Sequence variants of a minibinder against ribonuclease VapC

The target is ribonuclease VapC from Planctomycetia.

Target sequence: MIPTAILDTNVLVQAVISSPPAASARVLDAYYEHKFRLVYSSASLDELLDVLLLPTIRRRHGFSDEEVVDFIGSLLVRASCYTPEDSISAGVTRDATDTHLLALAAESGADYLVTNDHRHLLRLRRYHRTEIVTPAVFLRRLS

Starting binder sequence: QAKIILILNELYKRVEKISEKGKGFKSKSEIEKEVKAQIDEVLLEILPEKKKDPDFEKRVEKYLKN

Predicted starting complex, target first:
Amino acid sequence: MIPTAILDTNVLVQAVISSPPAASARVLDAYYEHKFRLVYSSASLDELLDVLLLPTIRRRHGFSDEEVVDFIGSLLVRASCYTPEDSISAGVTRDATDTHLLALAAESGADYLVTNDHRHLLRLRRYHRTEIVTPAVFLRRLS
Amino acid sequence: QAKIILILNELYKRVEKISEKGKGFKSKSEIEKEVKAQIDEVLLEILPEKKKDPDFEKRVEKYLKN
């Protein structure tokens, strides 16, 4: 049984800019090795595209617009998209971006939400059936 | 914004249709190429709209501080 996971934008950005620690990059490697199925929403895609276009982030990865599109396209080609019904849950946290990830977890029933957000998401430990973990813990779950 | 989200939701529907129509007589690699082409096309279409959105920096504020 191949596990399903939501990847917080901070994990994908860390992987792309090759920032230590290497765990985020290893999660991306595991995805391309078919070790888990990626789950996303239109909101998570919208956020990822916004962040990869930020000048400070672009200076780190050096991708052209076409290369950003190619990266995201390669990421999504085998992923599952959900459109969470939602909005009322939007007030559960103070951070609106956290709200869309939690809504996606509830709607998709993903096994994992992988994040580096120690201040908010990781404190929950679990939301509905979704376990909230760091990249390092997630890699351990895949082995 | 809301318009971009609607475009992305339609992309999902197109991807699903391509995958369904290809089952049984296209290879997985061929289906993935068609899916990727649709994703790339839609993403290239929405990039200019994202760049001219006056609220762009507000939407990504948390990453500007990190």
């Amino acid at each position: 049984m191949i596990p399903t996971a939501i990847l917080d934008t901070n994990v994908l950005v860390q992987a792309v800019i090759s920032s230590p620690p290497a765990a985020s990059a290893r999660v991306l490697d595991a995805y391309y090795e078919h070790k888990f199925r990626l789950v996303y929403s239109s909101a998570s895609l919208d956020e990822l595209l916004d962040v990869l276009l930020l000048p400070t982030i672009r200076r780190r990865h050096g991708f052209s617009d076409e290369e950003v599109v190619d990266f995201i396209g390669s990421l999504l080609v085998r992923a599952s998209c959900y459109t969470p019904e939602d909005s009322i849950s939007a007030g559960v946290t103070r951070d609106a971006t956290d709200t869309h990830l939690l809504a996606l977890a509830a709607e998709s029933g993903a096994d994992y939400l992988v994040t580096n957000d120690h201040r908010h998401l990781l404190r929950l430990r679990r939301y509905h059936r979704t376990e909230i973990v760091t990249p390092a813990v997630f890699l351990r779950r895949l082995s | 914004q809301a318009k971009i989200i609607l475009i992305l939701n339609e992309l999902y529907k197109r991807v699903e249709k391509i995958s369904e129509k290809g089952k049984g007589f296209k290879s997985k690699s061929e289906i993935e190429k068609e899916v990727k082409a649709q994703i790339d096309e839609v993403l290239l279409e929405i990039l200019p709209e994202k760049k001219k959105d006056p609220d762009f920096e507000k939407r990504v504020e948390k990453y500007l501080k990190n």

All structures and effects on binding described here are computational predictions, not laboratory measurements.

Variant 1. Mutating binder leucine 43 to phenylalanine and arginine 59 to glutamate ranks far worse than the starting design, the first incumbent, and gives no reliable complex. Leu43 sits among target Leu45, Leu49, Val69 and Ile72, where a ring may not fit. Arg59 forms a salt bridge with target Asp50, which glutamate would probably repel.

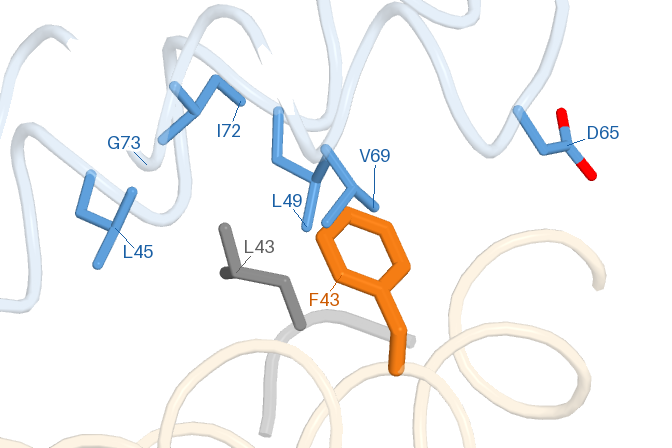
Leucine 43 to phenylalanine, overlaid on the earlier pose near target Leu45, Leu49, Val69 and Ile72, with the old side chain gray, the new orange and target residues blue. Here and below, any dashes link polar atoms that lie close in one sampled model; some don't hold up in repeat predictions, and the text doesn't count them.

Variant 2. Leucine 8 to isoleucine ranks far worse, with no dependable pose. In the binder's first helix, Leu8 rests against target Ser42, Leu45 and Asp46. Isoleucine branches closer to the backbone, which may disturb that fit.

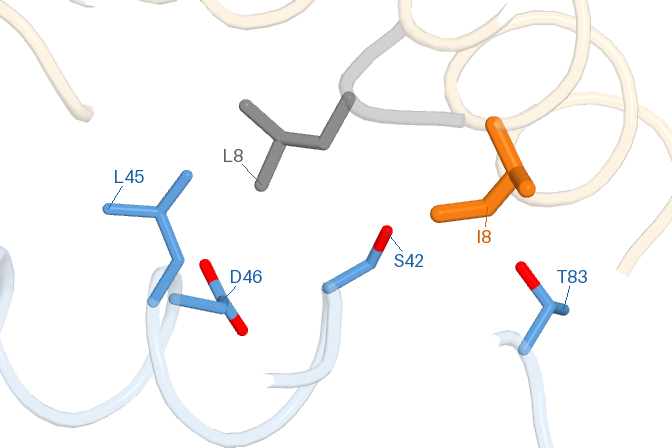
Leucine 8 to isoleucine on the earlier pose, beside target Ser42, Leu45 and Asp46.

Variant 3. With leucine 44 to aspartate and tyrosine 63 to asparagine, the design ranks far worse and cannot be placed confidently. Leu44 covers target Val69, and Tyr63 meets target Thr9, Asn10 and Val51. Either smaller, more polar replacement could sacrifice nonpolar packing.

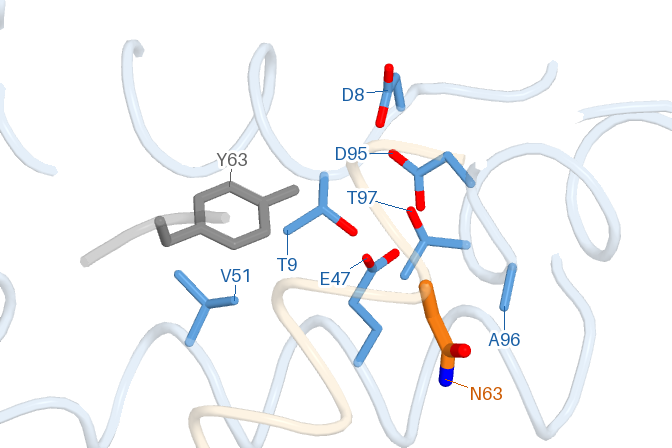
Tyrosine 63 to asparagine on the earlier pose, near target Thr9 and Val51.

Variant 4. Aspartate 55 to glutamate with tyrosine 63 to aspartate ranks better and becomes the incumbent. Neither residue at binder position 55 holds a lasting target contact. Asp63 leaves the tyrosine's site for target Leu54 and Thr56, making hydrogen bonds to Thr56 that include its backbone. Binder Val60 and Leu64 now reach target Pro55, while Lys50 and Phe56 shed some packing. This new anchorage of the third helix plausibly explains the gain, although neither mutation is tested alone.

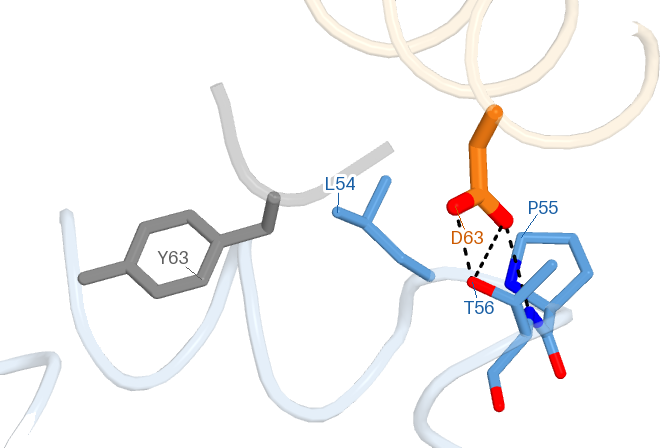
Tyrosine 63 to aspartate, with the old binder overlaid on the new pose beside target Leu54, Pro55 and Thr56.

Variant 5. Lysine 36 to isoleucine plus leucine 64 to methionine ranks far worse, leaving the pose uncertain. Lys36 lies along target Gly73 and Ser74 and forms a salt bridge with Asp70 that isoleucine cannot make. Methionine might also fit target Pro55 less well than Leu64 does.

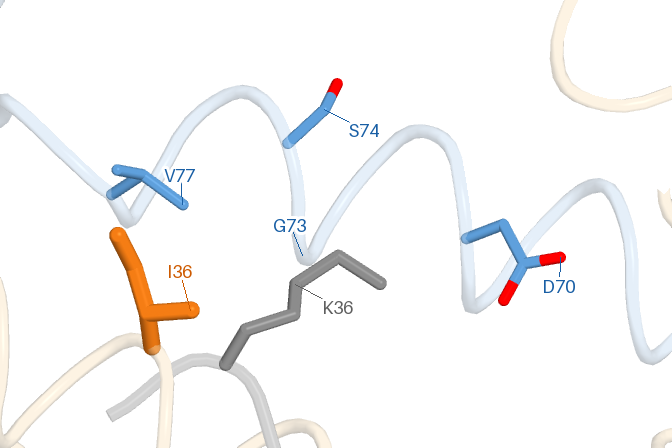
Lysine 36 to isoleucine, near target Asp70, Gly73 and Ser74.

Variant 6. Leucine 8 to isoleucine, made on the new incumbent, ranks far worse. No credible complex emerges, so the changes in the third helix have not made this swap tolerable beside target Ser42, Leu45 and Asp46.

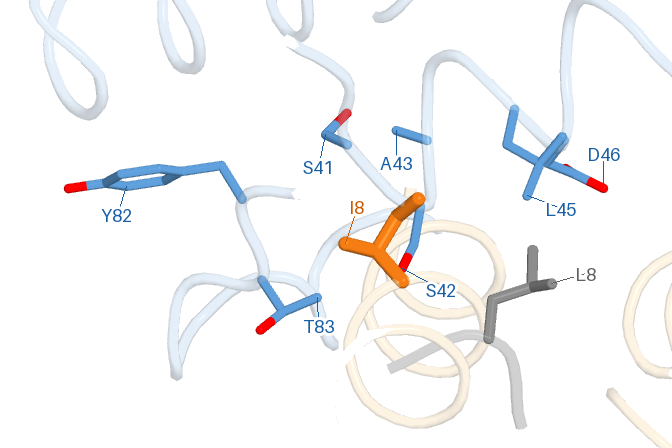
Leucine 8 to isoleucine, superposed on the earlier pose by target Ser42, Leu45 and Asp46.

Variant 7. Changing aspartate 63 to glutamine ranks far worse and yields no trustworthy pose. Glutamine is longer and neutral, and may be unable to reproduce the short carboxylate's hydrogen bonds to target Thr56.

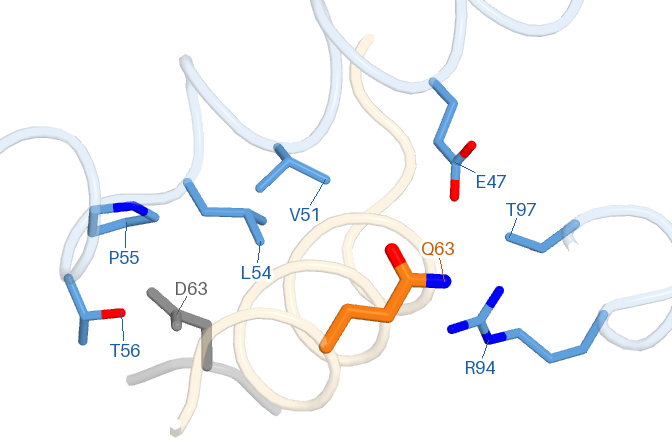
Aspartate 63 to glutamine on the earlier pose, near target Leu54, Pro55 and Thr56.

Variant 8. Tyrosine 12 to phenylalanine ranks better and is carried forward. Tyr12 touches target Ser42 and Cys81; Phe12 keeps these and adds Ser41, Leu45, Leu76 and Tyr82, while binder Leu8 loses target Ser42. Removing the hydroxyl apparently lets the ring settle further into a partly nonpolar site.

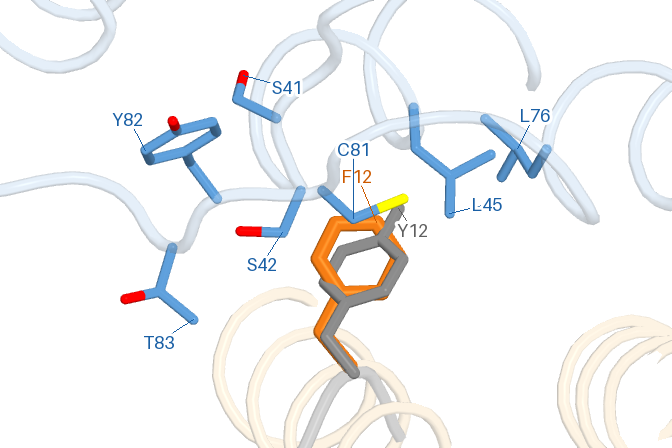
Tyrosine 12 to phenylalanine among target Ser41, Ser42, Leu45, Leu76, Cys81 and Tyr82.

Variant 9. Isoleucine 5 to methionine with lysine 36 to phenylalanine ranks far worse. Met5 adds target Ser42 and Ala43 to the Asp46 contact of Ile5. Phe36 lies against target Asp70 and Gly73, without the salt bridge. Binder Leu43 also loses target Leu45, and binder Asp63 its hydrogen bond to the target Thr56 backbone. These losses seem to outweigh the added packing.

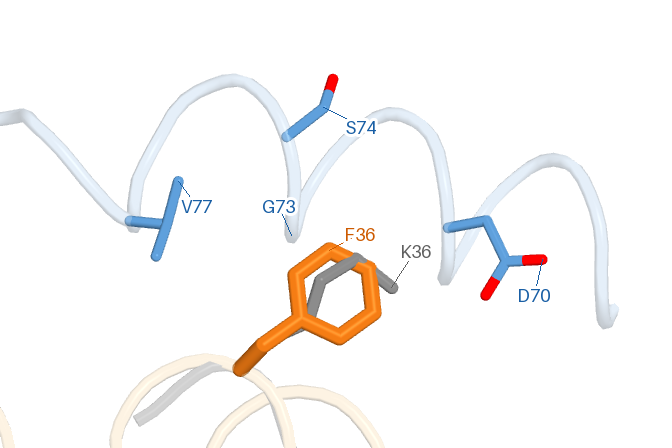
Lysine 36 to phenylalanine, beside target Asp70, Gly73 and Ser74.

Variant 10. The pairing of leucine 47 to arginine and lysine 51 to histidine ranks far worse, with no reliable placement. Arginine puts a charge where Leu47 meets target Leu53 and Asp65. Histidine, mostly neutral, could ease repulsion from target Arg58 but probably forfeits the Lys51 salt bridge to target Asp65.

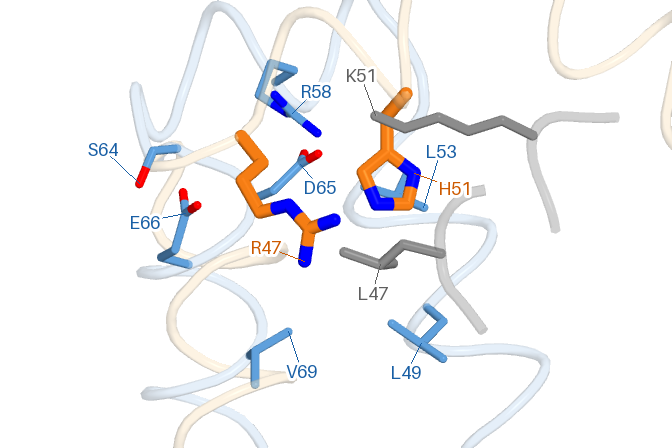
Leucine 47 to arginine and lysine 51 to histidine on the earlier pose, near target Leu53, Arg58 and Asp65.

Variant 11. Leucine 8 to isoleucine, now alongside Phe12, ranks far worse. Leu8 here contacts target Leu45 and Asp46, and the lone swap again leaves the complex unresolved.

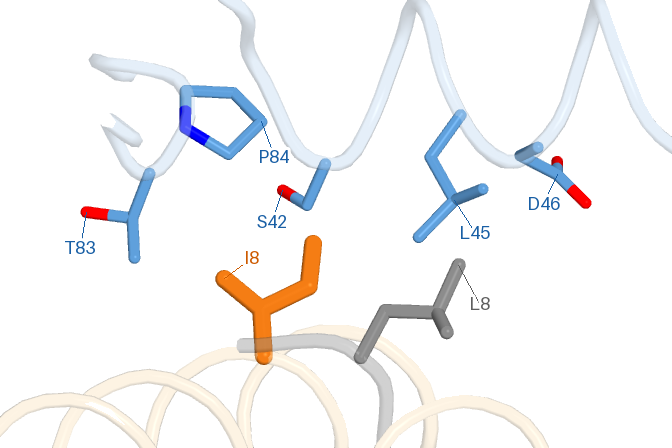
Leucine 8 to isoleucine, overlaid on the earlier pose near target Leu45 and Asp46.

Variant 12. Lysine 36 to arginine with isoleucine 46 to aspartate ranks far worse and has no dependable pose. Arginine keeps the charge that pairs with target Asp70, though in a different shape. Aspartate replaces the hydrophobic contact of Ile46 with target Leu49, making it the likelier, but unproven, cause.

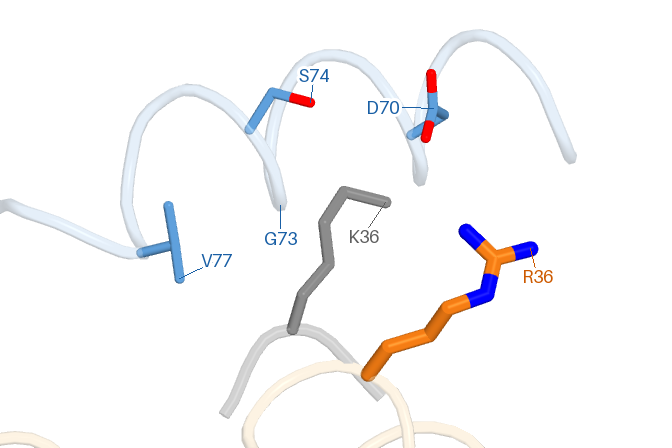
Lysine 36 to arginine on the earlier pose, near target Asp70, Gly73 and Ser74.

Variant 13. Valine 60 to leucine ranks far worse, and the binder cannot be positioned with confidence. Val60 rests on target Pro55, and a longer side chain may upset the seating of the third helix.

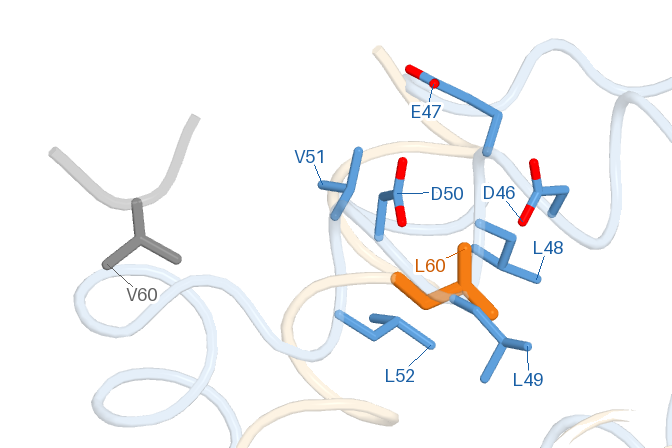
Valine 60 to leucine on the earlier pose, with target Asp46 through Leu52.

Variant 14. Leucine 8 to isoleucine together with leucine 47 to isoleucine ranks better and replaces the incumbent. Ile8 keeps target Leu45 and Asp46 and regains Ser42. Ile47 adds target Leu49 to Leu53 and Asp65, while binder Phe12 loses target Leu76. Only position 47 distinguishes this design from variant 11, so Ile47 makes the difference when Ile8 is present, perhaps through fuller hydrophobic packing. Whether Ile8 itself contributes is unknown.

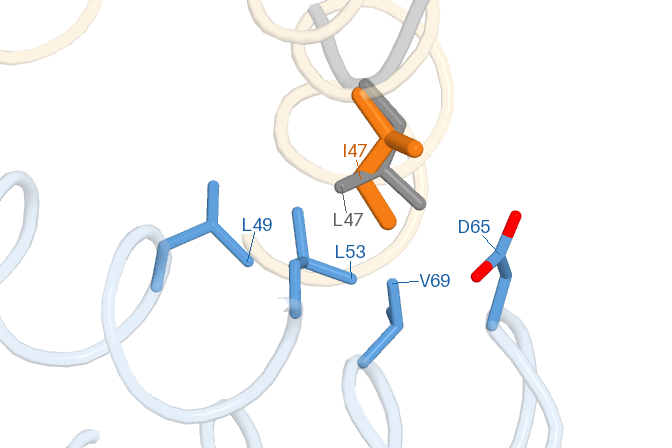
Leucine 47 to isoleucine among target Leu49, Leu53, Asp65 and Val69.

Variant 15. Valine 35 to lysine plus lysine 51 to tyrosine ranks far worse, producing no credible complex. Lysine brings a charge to where Val35 meets target Val77, and tyrosine cannot keep the salt bridge to target Asp65. Either could contribute.

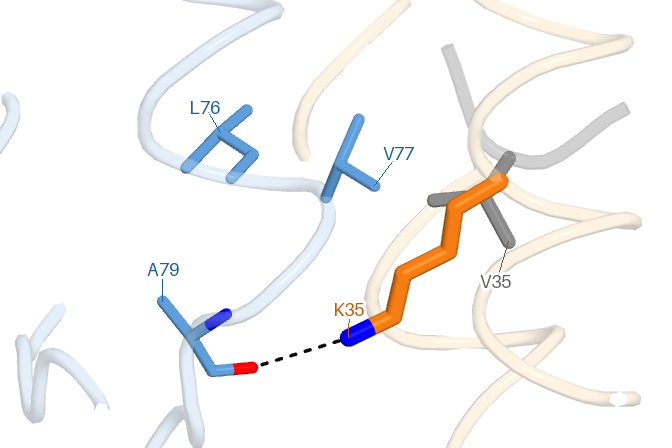
Valine 35 to lysine, near target Leu76, Val77 and Ala79.

Variant 16. Valine 35 to lysine with leucine 44 to threonine ranks about level, and the incumbent stays. Lys35 retains contact with target Val77 and hydrogen bonds to its backbone. Thr44 only grazes target Val69, whereas Leu44 covers both Glu66 and Val69. Binder Phe12 gains target Tyr40 and Leu76, so gains and losses may cancel. Tolerance of Lys35 here points toward Tyr51 as the problem in variant 15.

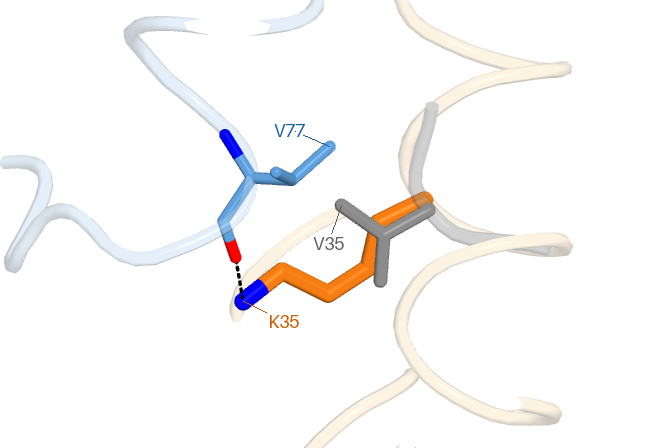
Valine 35 to lysine, beside target Val77.

Variant 17. Combining valine 35 to lysine with valine 60 to leucine ranks far worse. The binder adopts a different pose, in which Lys35 hydrogen bonds to the backbone of target Leu76 and Ala79. Leu60 loses target Pro55 and finds no stable partner, making it the likelier cause given variant 13.

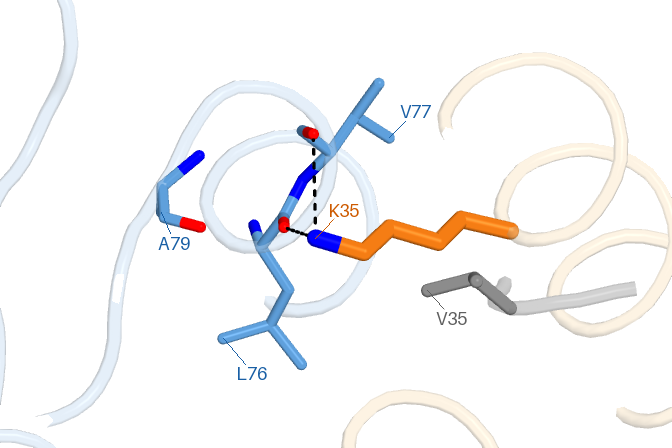
Valine 35 to lysine, with target Leu76, Val77 and Ala79.

Variant 18. Lysine 36 to phenylalanine with valine 60 to leucine ranks far worse, and no reliable pose is found. Phenylalanine cannot form the salt bridge to target Asp70, and leucine may again disturb the contact with target Pro55.

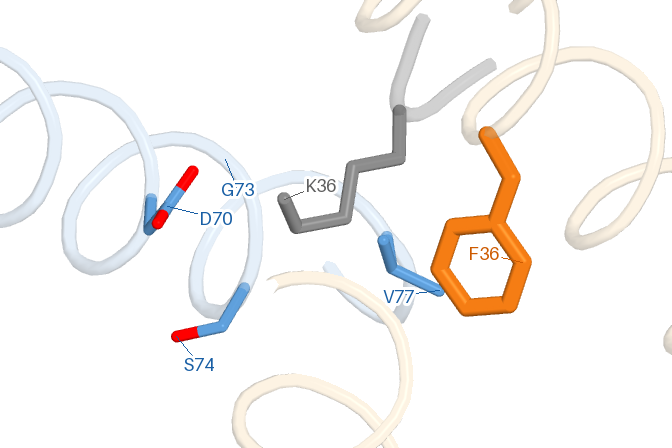
Lysine 36 to phenylalanine, near target Asp70, Gly73, Ser74 and Val77.

The best design is variant 14, which ranks far better than the start and has a confidently predicted interface. Its new residues are Ile8, Phe12, Ile47, Glu55 and Asp63.

Final binder sequence: QAKIILIINELFKRVEKISEKGKGFKSKSEIEKEVKAQIDEVLLEIIPEKKKDPEFEKRVEKDLKN

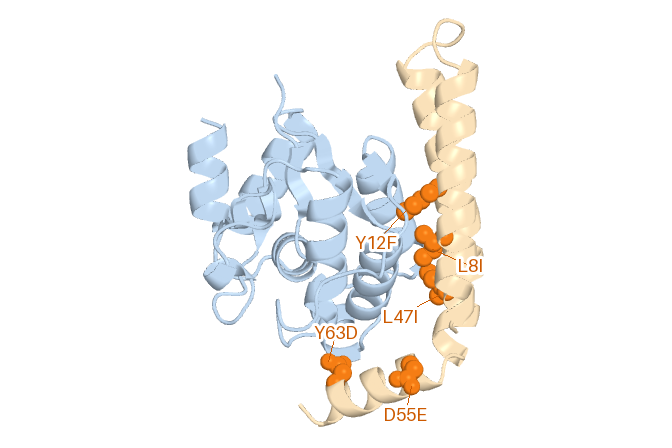
The final complex, with the target pale blue, the binder pale orange and side chains that differ from the start as orange spheres.

The predictions favor a hydrophobic center, with binder Leu43 and Ile47 against target Leu45, Leu49, Leu53, Val69 and Ile72. Near target Cys81 and Tyr82, binder position 12 prefers phenylalanine to tyrosine. The third helix is best seated with compact Val60 on target Pro55 and short, acidic Asp63 hydrogen bonded to target Thr56. Binder Lys36, Lys50, Lys51 and Arg59 complement target Asp46, Glu47, Asp50, Asp65 and Asp70. Positive charge appears worth keeping there, although these residues are never mutated alone.

The predictions disfavor leucine at binder position 60, glutamine at 63, and isoleucine at 8 without isoleucine at 47. More tentatively, they argue against added bulk at 43 and charge at 44, 46 or 47, whereas lysine at 35 and threonine at 44 are tolerated together.